Biochemist: This site mixes charged side chains, polar loops and exposed hydrophobic groups, so a binder must cover the greasy parts while replacing the water it strips from the polar ones. The target is a GIY-YIG catalytic domain-containing protein from Eubacteriales, and the binder is an antibody Fv.

Target: MKDKKSKKALRAQYEERTITGGVYVIRNTQSGQILLESTTDLTGSRNRFDFARKTGAGVNLKLQRDWSHLGGDQFEFEVLETLDKSETQTGEAFAEDLEVLEEFWQEKLKDAYFY

Starting Fv: VH: EVQLQQSGPELVQPGASVKISCKTSGYNFEFFVMHWVKQSHGKSLEWIGGIWPLLDKTSYKQSFKDKATLTVDKSSSTAYMELNSLTSEDSAVYYCATFGYQYWGQGTLVTVSA VL: DILLTQSPAILSVSPGERVSFSCRASQSVRSGLHWFQQRINGSPRLLIEYASDLVSGIPSRFSGSGSGTDFTLTINSVESEDIADYYCQQGSGNPLTFGSGTKLEIK

Structure prediction before any mutation:
Amino acid sequence: MKDKKSKKALRAQYEERTITGGVYVIRNTQSGQILLESTTDLTGSRNRFDFARKTGAGVNLKLQRDWSHLGGDQFEFEVLETLDKSETQTGEAFAEDLEVLEEFWQEKLKDAYFY
Amino acid sequence: EVQLQQSGPELVQPGASVKISCKTSGYNFEFFVMHWVKQSHGKSLEWIGGIWPLLDKTSYKQSFKDKATLTVDKSSSTAYMELNSLTSEDSAVYYCATFGYQYWGQGTLVTVSA
Amino acid sequence: DILLTQSPAILSVSPGERVSFSCRASQSVRSGLHWFQQRINGSPRLLIEYASDLVSGIPSRFSGSGSGTDFTLTINSVESEDIADYYCQQGSGNPLTFGSGTKLEIK
Repeated sequence: MKDKKSKKALRAQYEERTITGGVYVIRNTQSGQILLESTTDLTGSRNRFDFARKTGAGVNLKLQRDWSHLGGDQFEFEVLETLDKSETQTGEAFAEDLEVLEEFWQEKLKDAYFY
Repeated sequence: EVQLQQSGPELVQPGASVKISCKTSGYNFEFFVMHWVKQSHGKSLEWIGGIWPLLDKTSYKQSFKDKATLTVDKSSSTAYMELNSLTSEDSAVYYCATFGYQYWGQGTLVTVSA
Repeated sequence: DILLTQSPAILSVSPGERVSFSCRASQSVRSGLHWFQQRINGSPRLLIEYASDLVSGIPSRFSGSGSGTDFTLTINSVESEDIADYYCQQGSGNPLTFGSGTKLEIK
């Protein structure tokens, strides 16, 4: 297992297994109003937002009124903080860590204009 | 009472830079985008860009990306716009606006002399 | 960019008359269309947001209507203090754009 091809393939396989969660906001660029959420799958949450932005389908219930006025182009997905899941960590422990991280950000942003 | 107080008029030479300030009070500065708008004499309004102070996130109209730089000072609740490499086409009144365009500064006249 | 065409460029009316301002978008902006007043030497003042929502503190003689591409601002009884330029602005597409404006004059 000494050629460049094998080392590159192994590294790519490791990177694909990395699970990244996080805390993010969806921001109305007109009003500054934000929806604060956490997720165990940041890529999945961004993809769902991008899909809603492109299609109008699957828009979060709290955003639907303003989305109907402005369209998806006036909403931005902004990552506040990421957290990588440890390989030894259970999915439940990872979700608990993200709940704590969300609570930290809710307190930090307690004076924000929330949805 | 929300107030946006802009810096005074500027008379500058071509090629110079100018930095316009927009000092705010009466609302939570960090949570609302500060927008900047250009109005040339006898012309309509043109959006330049905006800055969200909470995360220092900026957006610019493409034509202004190399012309304008938006910054904030959170401790003084003040937004800034720097215009570089000034030409006569940059002569205009420049406004700051926030809170969904409900609050506007008084405008800053920039005159670029020949 | 979404072009907003305002017509006419100048409206000349007598006090007490009803006046309407037209704004047409080059593509749908849904109801993300706002109206501004600008008096001579003044800053823009938001009158109507989201096509029809009267902003707090704006006199009830102002109203807005429309959706999609065709929008109207109406003053149902013009007063001398309404002498100004009026602009529409769309907030649905990037970049944000303003109309060319309509000047209101009092005879």

Structural biologist: All the structures and binding outcomes here are computed, and none is measured. H: and L: mark the antibody's heavy and light chains, while unprefixed residues belong to the target. Numbering is sequential along each chain.

Biochemist: Does H:W52Q + L:S92Y cost us any predicted binding?

Structural biologist: Yes, a great deal, so the starting design remains the current lead. In it, H:Trp52 of CDR-H2 lies against Val25, Arg27, Ile34 and Glu78, while L:Ser92 of CDR-L3 hydrogen-bonds with Leu70 and Gln74. Losing a ring or crowding the serine's position could hurt, but the candidate cannot be placed reliably.

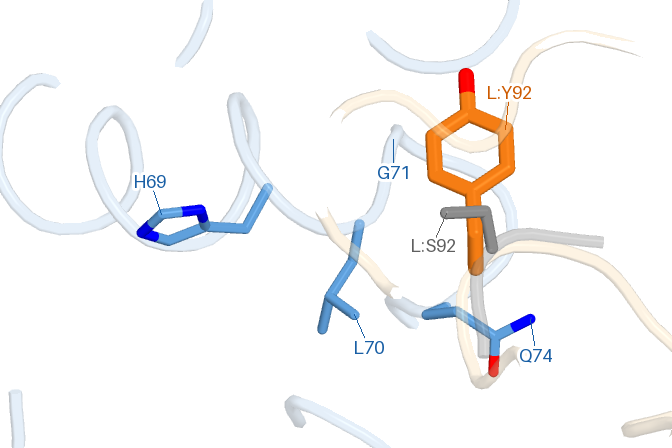
L:S92Y overlaid on the earlier pose near His69, Leu70 and Gln74, with the old side chain gray, the new orange and target residues blue. Only one of the repeated predictions is pictured each time, with dashes for its possible hydrogen bonds; the description keeps to bonds found in a majority of the models.

Biochemist: Any binding benefit from L:R30K?

Structural biologist: None, it's a predicted liability. L:Arg30 in CDR-L1 rests against His69 and Gly71, and the lysine version's pose is uncertain. Since the charge is retained, arginine's reach or flat guanidinium may be what counts.

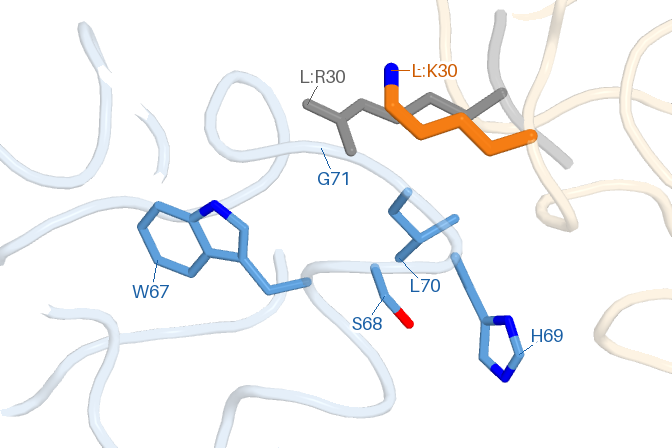
L:R30K beside target His69 and Gly71.

Biochemist: True or false: compared with the current lead, L:H34N changes binding very little.

Structural biologist: False; predicted binding improves, and the mutation is kept. L:His34 in CDR-L1 only grazes Gln30, and asparagine makes no lasting contact. The L:Gly91 backbone even loses its hydrogen bond to Gln74, so the contacts don't explain the gain.

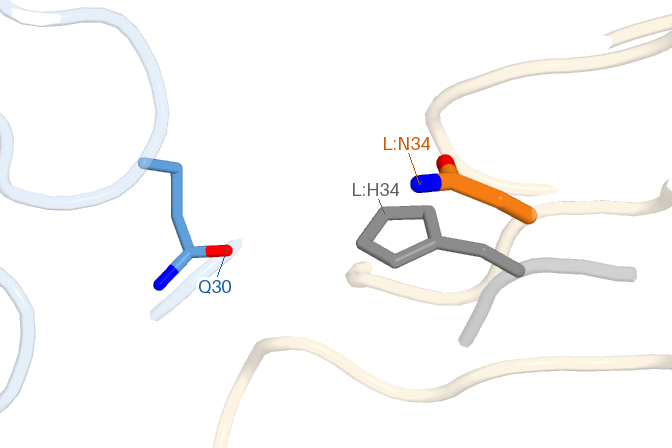
L:H34N near target Gln30.

Biochemist: How does H:W52E + H:K57S affect the thermodynamic favourability of binding?

Structural biologist: It drops sharply in the prediction. These CDR-H2 mutations remove tryptophan's packing against Arg27 and Ile34, and lysine's salt bridge to Glu78. No trustworthy pose emerges, but a more negative loop plausibly suits Glu78 poorly.

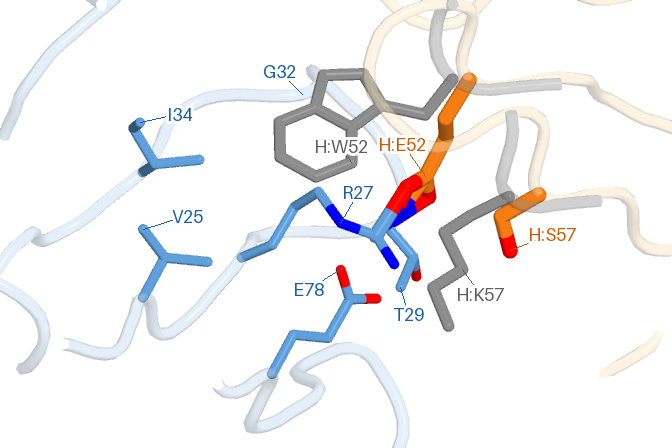
H:W52E + H:K57S with target Arg27, Ile34 and Glu78.

Biochemist: Does the H:W52F + L:G91L candidate bind less well than the current lead?

Structural biologist: No, it's predicted to bind better, and both mutations carry forward. H:Phe52 keeps a ring against Arg27 and trades Ile34 for Gly32. In CDR-L3, where glycine hardly reaches the target, L:Leu91 meets Leu70 and restores the backbone hydrogen bond to Gln74. H:Lys57 also gains contact with Arg27. Burying leucine against leucine may help, though neither mutation can be credited alone.

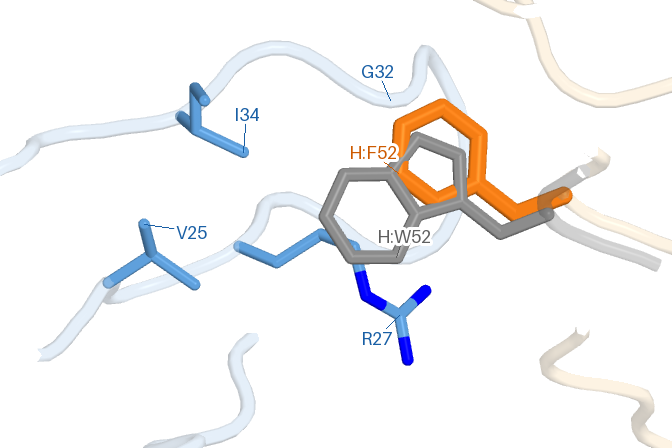
H:W52F among target Arg27, Gly32 and Ile34.

Biochemist: Would H:V33N + L:N94T be a step backward?

Structural biologist: Yes, modelled binding worsens. H:Val33 in CDR-H1 sits against Gln30 and Ser31, whereas asparagine turns to Thr29 and bonds to its backbone. H:His35 loses its packing with Gln30, and H:Lys57 with Arg27. L:Thr94 preserves the hydrogen bond to Gln74, so disturbed packing is a possible cause.

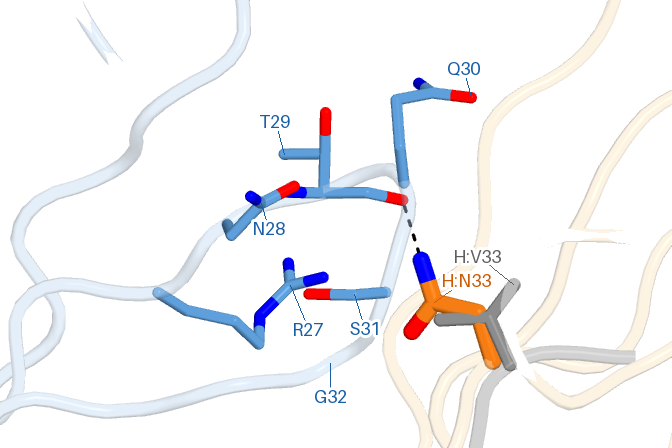
H:V33N beside target Thr29, Gln30 and Ser31.

Biochemist: Does H:H35K + L:R30E cost us anything?

Structural biologist: Yes, the predicted loss is large. H:Lys35 retains histidine's contacts with Gln30, but L:Glu30 leaves His69 and Gly71 and merely skims Trp67 and Ser68. The L:Ser31 backbone bond to His69 goes, as does L:Leu96 packing against Gln30. That fits a preference for L:Arg30, although the lysine may contribute.

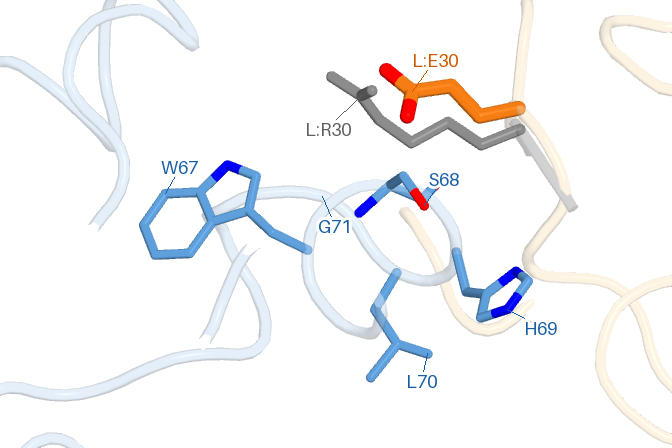
L:R30E alongside target Trp67 through Gly71.

Biochemist: Any binding benefit from H:F99E + L:L96V?

Structural biologist: No predicted benefit and no harm, so the current lead stays. Neither residue at H:99 in CDR-H3 steadily contacts the target. In CDR-L3, shortening L:Leu96 to valine reduces its packing against Gln30 to a light touch.

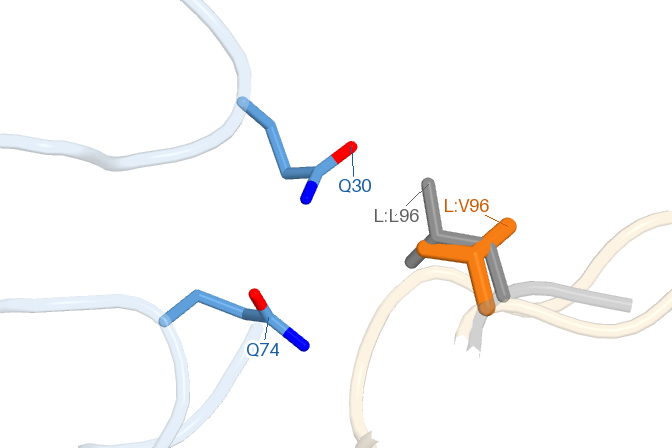
L:L96V near target Gln30 and Gln74.

Biochemist: True or false: H:N28P + L:G93Q changes binding very little.

Structural biologist: False; computed binding deteriorates. Proline loses H:Asn28's faint contact with Asp111, and L:Gln93 only brushes Gln74, as glycine does. Elsewhere, H:Lys57 stops packing against Glu78 and L:Ser92 loses its bond to Gln74. Adding proline and removing glycine both restrict the backbone, which may distort these loops.

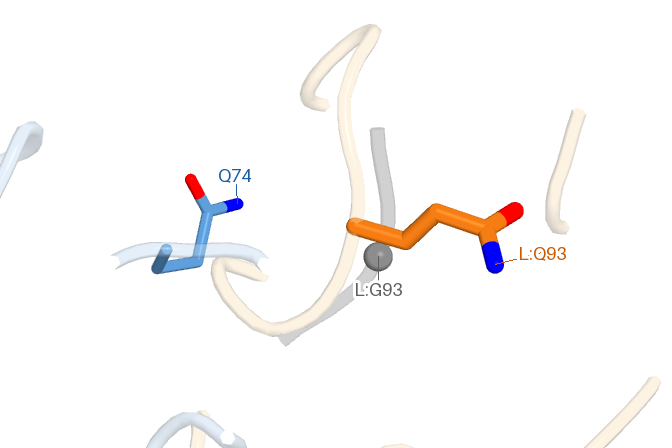
L:G93Q next to target Gln74.

Biochemist: What does H:V33T do to the favourability of binding?

Structural biologist: It's essentially unaffected in the model, and the current lead stands. Threonine replaces valine's packing with hydrogen bonds to the backbones of Thr29, Ser31 and Gly32. Meanwhile L:Ser31 loses its packing and backbone bond with His69, perhaps offsetting them.

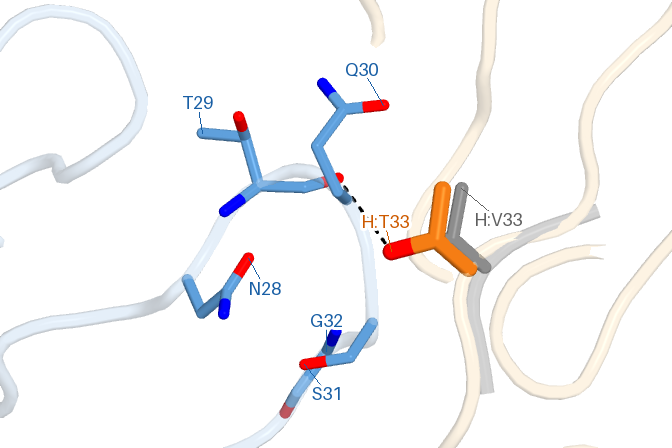
H:V33T at the target's Asn28 to Gly32 segment.

Biochemist: Does the L:D53T candidate bind less well?

Structural biologist: No, about as well by prediction, and it isn't adopted. L:Asp53 in CDR-L2 forms a salt bridge with Arg65, while threonine has no stable partner. The ion pair may barely repay the cost of shedding water.

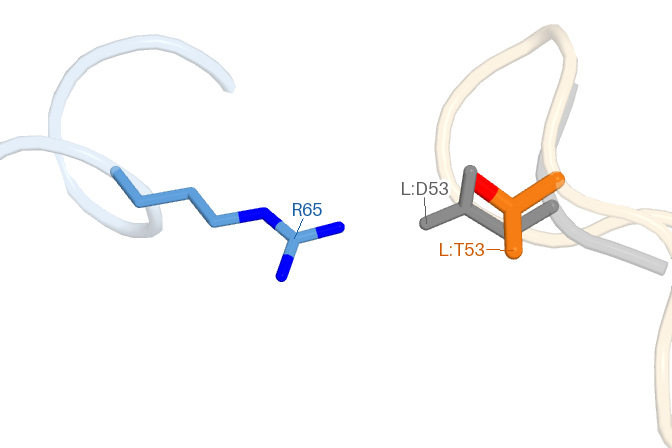
L:D53T opposite target Arg65.

Biochemist: Would L:L91F + L:L96G be a step backward?

Structural biologist: Yes, predicted binding is far worse. L:Phe91 touches Gln30 as well as Leu70 but lacks the backbone bond to Gln74, while L:Gly93 gains one. L:Gly96 gives up leucine's contact with Gln30. The ring may crowd the loop, or glycine may leave a cavity.

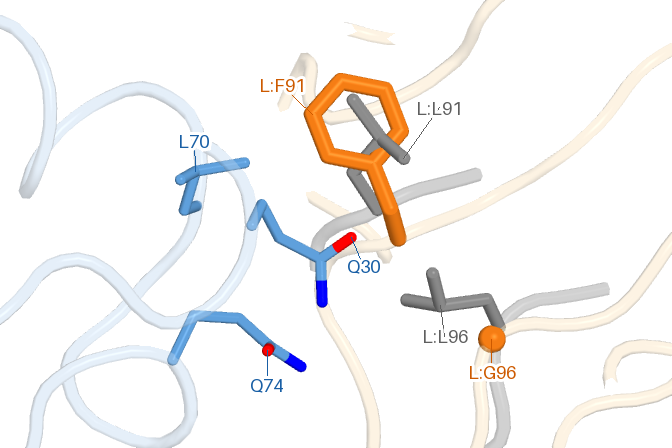
L:L91F + L:L96G with target Gln30, Leu70 and Gln74.

Biochemist: Is there a binding cost to H:H35S + L:L96R?

Structural biologist: Yes, binding is expected to weaken. H:His35 lies against Gln30 and hydrogen-bonds to its backbone, and serine does neither. L:Arg96 switches from Gln30 to hydrogen bonds with Thr29, while L:Leu91 picks up Gln30. Those gains apparently fall short, perhaps because burying a charge is expensive.

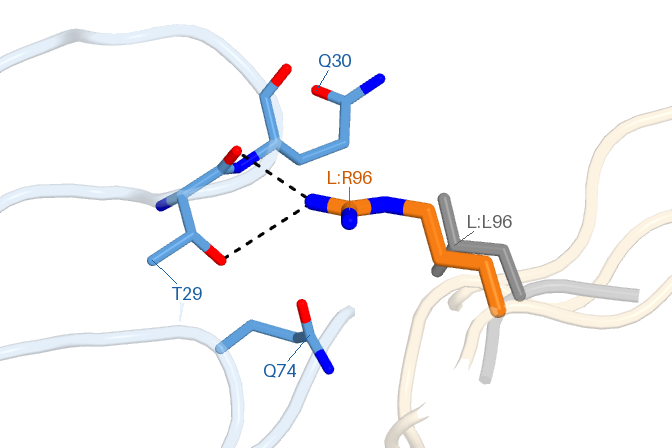
L:L96R near target Thr29, Gln30 and Gln74.

Biochemist: Any benefit from H:L55R + L:S92G?

Structural biologist: None, it's a liability in the model. H:Arg55 turns leucine's marginal contacts into a salt bridge with Glu78, but H:Lys57 stops packing there. L:Gly92 loses serine's hydrogen bonds to Leu70 and Gln74, and both it and L:Leu91 slip off Leu70. The new ion pair seems insufficient compensation.

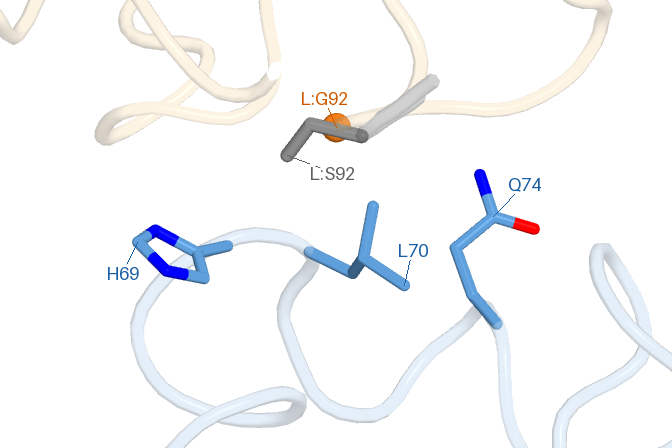
L:S92G beside target His69, Leu70 and Gln74.

Biochemist: True or false: L:L96V alone changes binding very little.

Structural biologist: False; predicted binding improves, making this the current lead. Valine touches Gln30 less than leucine does, so added contact isn't the explanation, though relieved crowding might be. The earlier neutral pairing now suggests that H:F99E cancels this benefit.

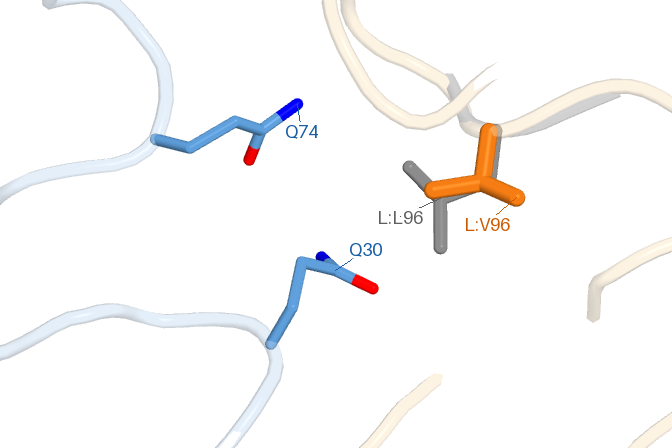
L:L96V with target Gln30 and Gln74.

Biochemist: How is the favourability of binding affected by H:V33T + H:L54F?

Structural biologist: It goes up in the prediction, and both are kept. H:Thr33 retains the backbone pairing with Ser31 and exchanges valine's packing for bonds to the Thr29 and Gly32 backbones. In CDR-H2, H:Phe54 reaches Trp105 as well as leucine's partner, Leu109. H:Phe31 also gains Leu109 and H:Asn28 bonds to the Asp111 backbone, though H:Lys57 leaves Arg27. Since H:V33T is neutral in an earlier background, fuller coverage of this hydrophobic helix is the likelier cause, but H:L54F is never tested alone.

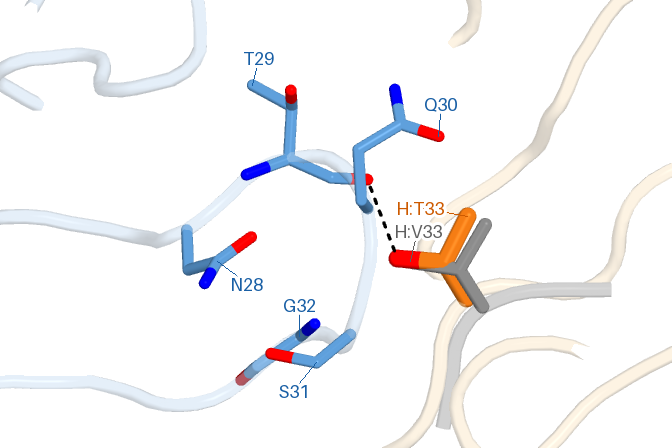
H:V33T facing target Thr29, Ser31 and Gly32.

Biochemist: Does the H:G100Q candidate bind less well than the current lead?

Structural biologist: No, modelled binding is about equal, and the mutation is left out. Glutamine in CDR-H3 settles against Gln30 and Ser31, where glycine scarcely reaches Gln30. However, L:Ser31 loses its backbone bond to His69, possibly an even trade.

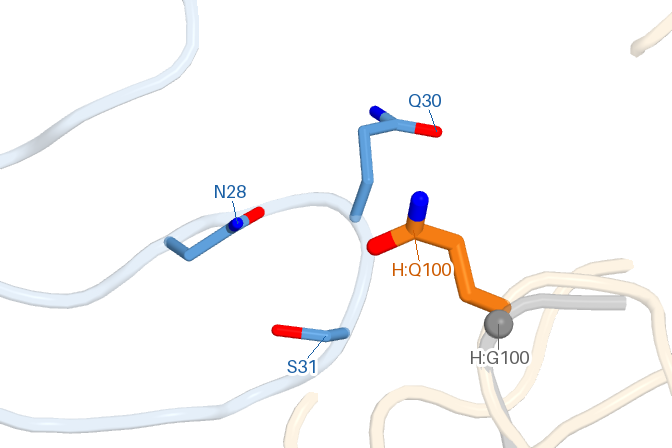
H:G100Q near target Asn28, Gln30 and Ser31.

Biochemist: Which design comes out best overall?

Structural biologist: The one carrying H:V33T + H:W52F + H:L54F + L:H34N + L:G91L + L:L96V. It's predicted to bind far better than the start, with a confidently modelled interface.

Final Fv: VH: EVQLQQSGPELVQPGASVKISCKTSGYNFEFFTMHWVKQSHGKSLEWIGGIFPFLDKTSYKQSFKDKATLTVDKSSSTAYMELNSLTSEDSAVYYCATFGYQYWGQGTLVTVSA VL: DILLTQSPAILSVSPGERVSFSCRASQSVRSGLNWFQQRINGSPRLLIEYASDLVSGIPSRFSGSGSGTDFTLTINSVESEDIADYYCQQLSGNPVTFGSGTKLEIK

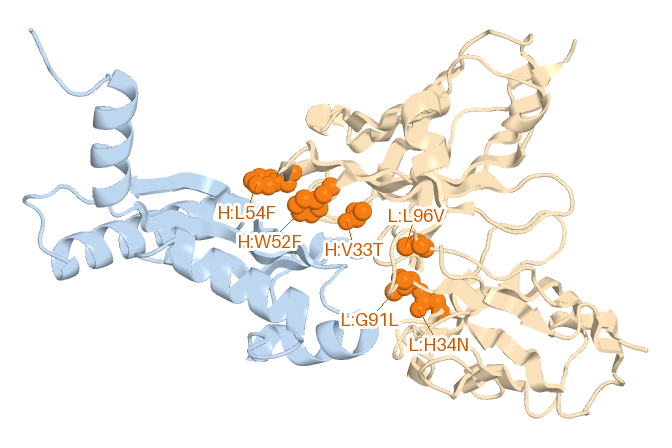
The final complex, with the target pale blue, the binder pale orange and side chains that differ from the start as orange spheres.

Biochemist: So what does this target want from a binder?

Structural biologist: The predictions favor aromatic rings at H:52 against Arg27 and at H:54 over Trp105 and Leu109, with H:Lys57 paired to Glu78. Around the Gln30 loop, they favor backbone hydrogen bonds from H:His35 and H:Thr33, though valine also serves at H:33, plus compact L:Val96 and L:Asn34. From His69 to Gln74, they favor L:Arg30, an aliphatic L:Leu91 and a small, hydrogen-bonding L:Ser92.

They argue against replacing L:Arg30, even with lysine. Less certainly, since these mutations come in pairs, they disfavor polar residues at H:52, replacing H:His35, tyrosine or glycine at L:92, and glycine or arginine at L:96. The Arg65 salt bridge looks dispensable, and a new contact offers little predicted gain when it comes at the expense of the hold on His69 and Leu70.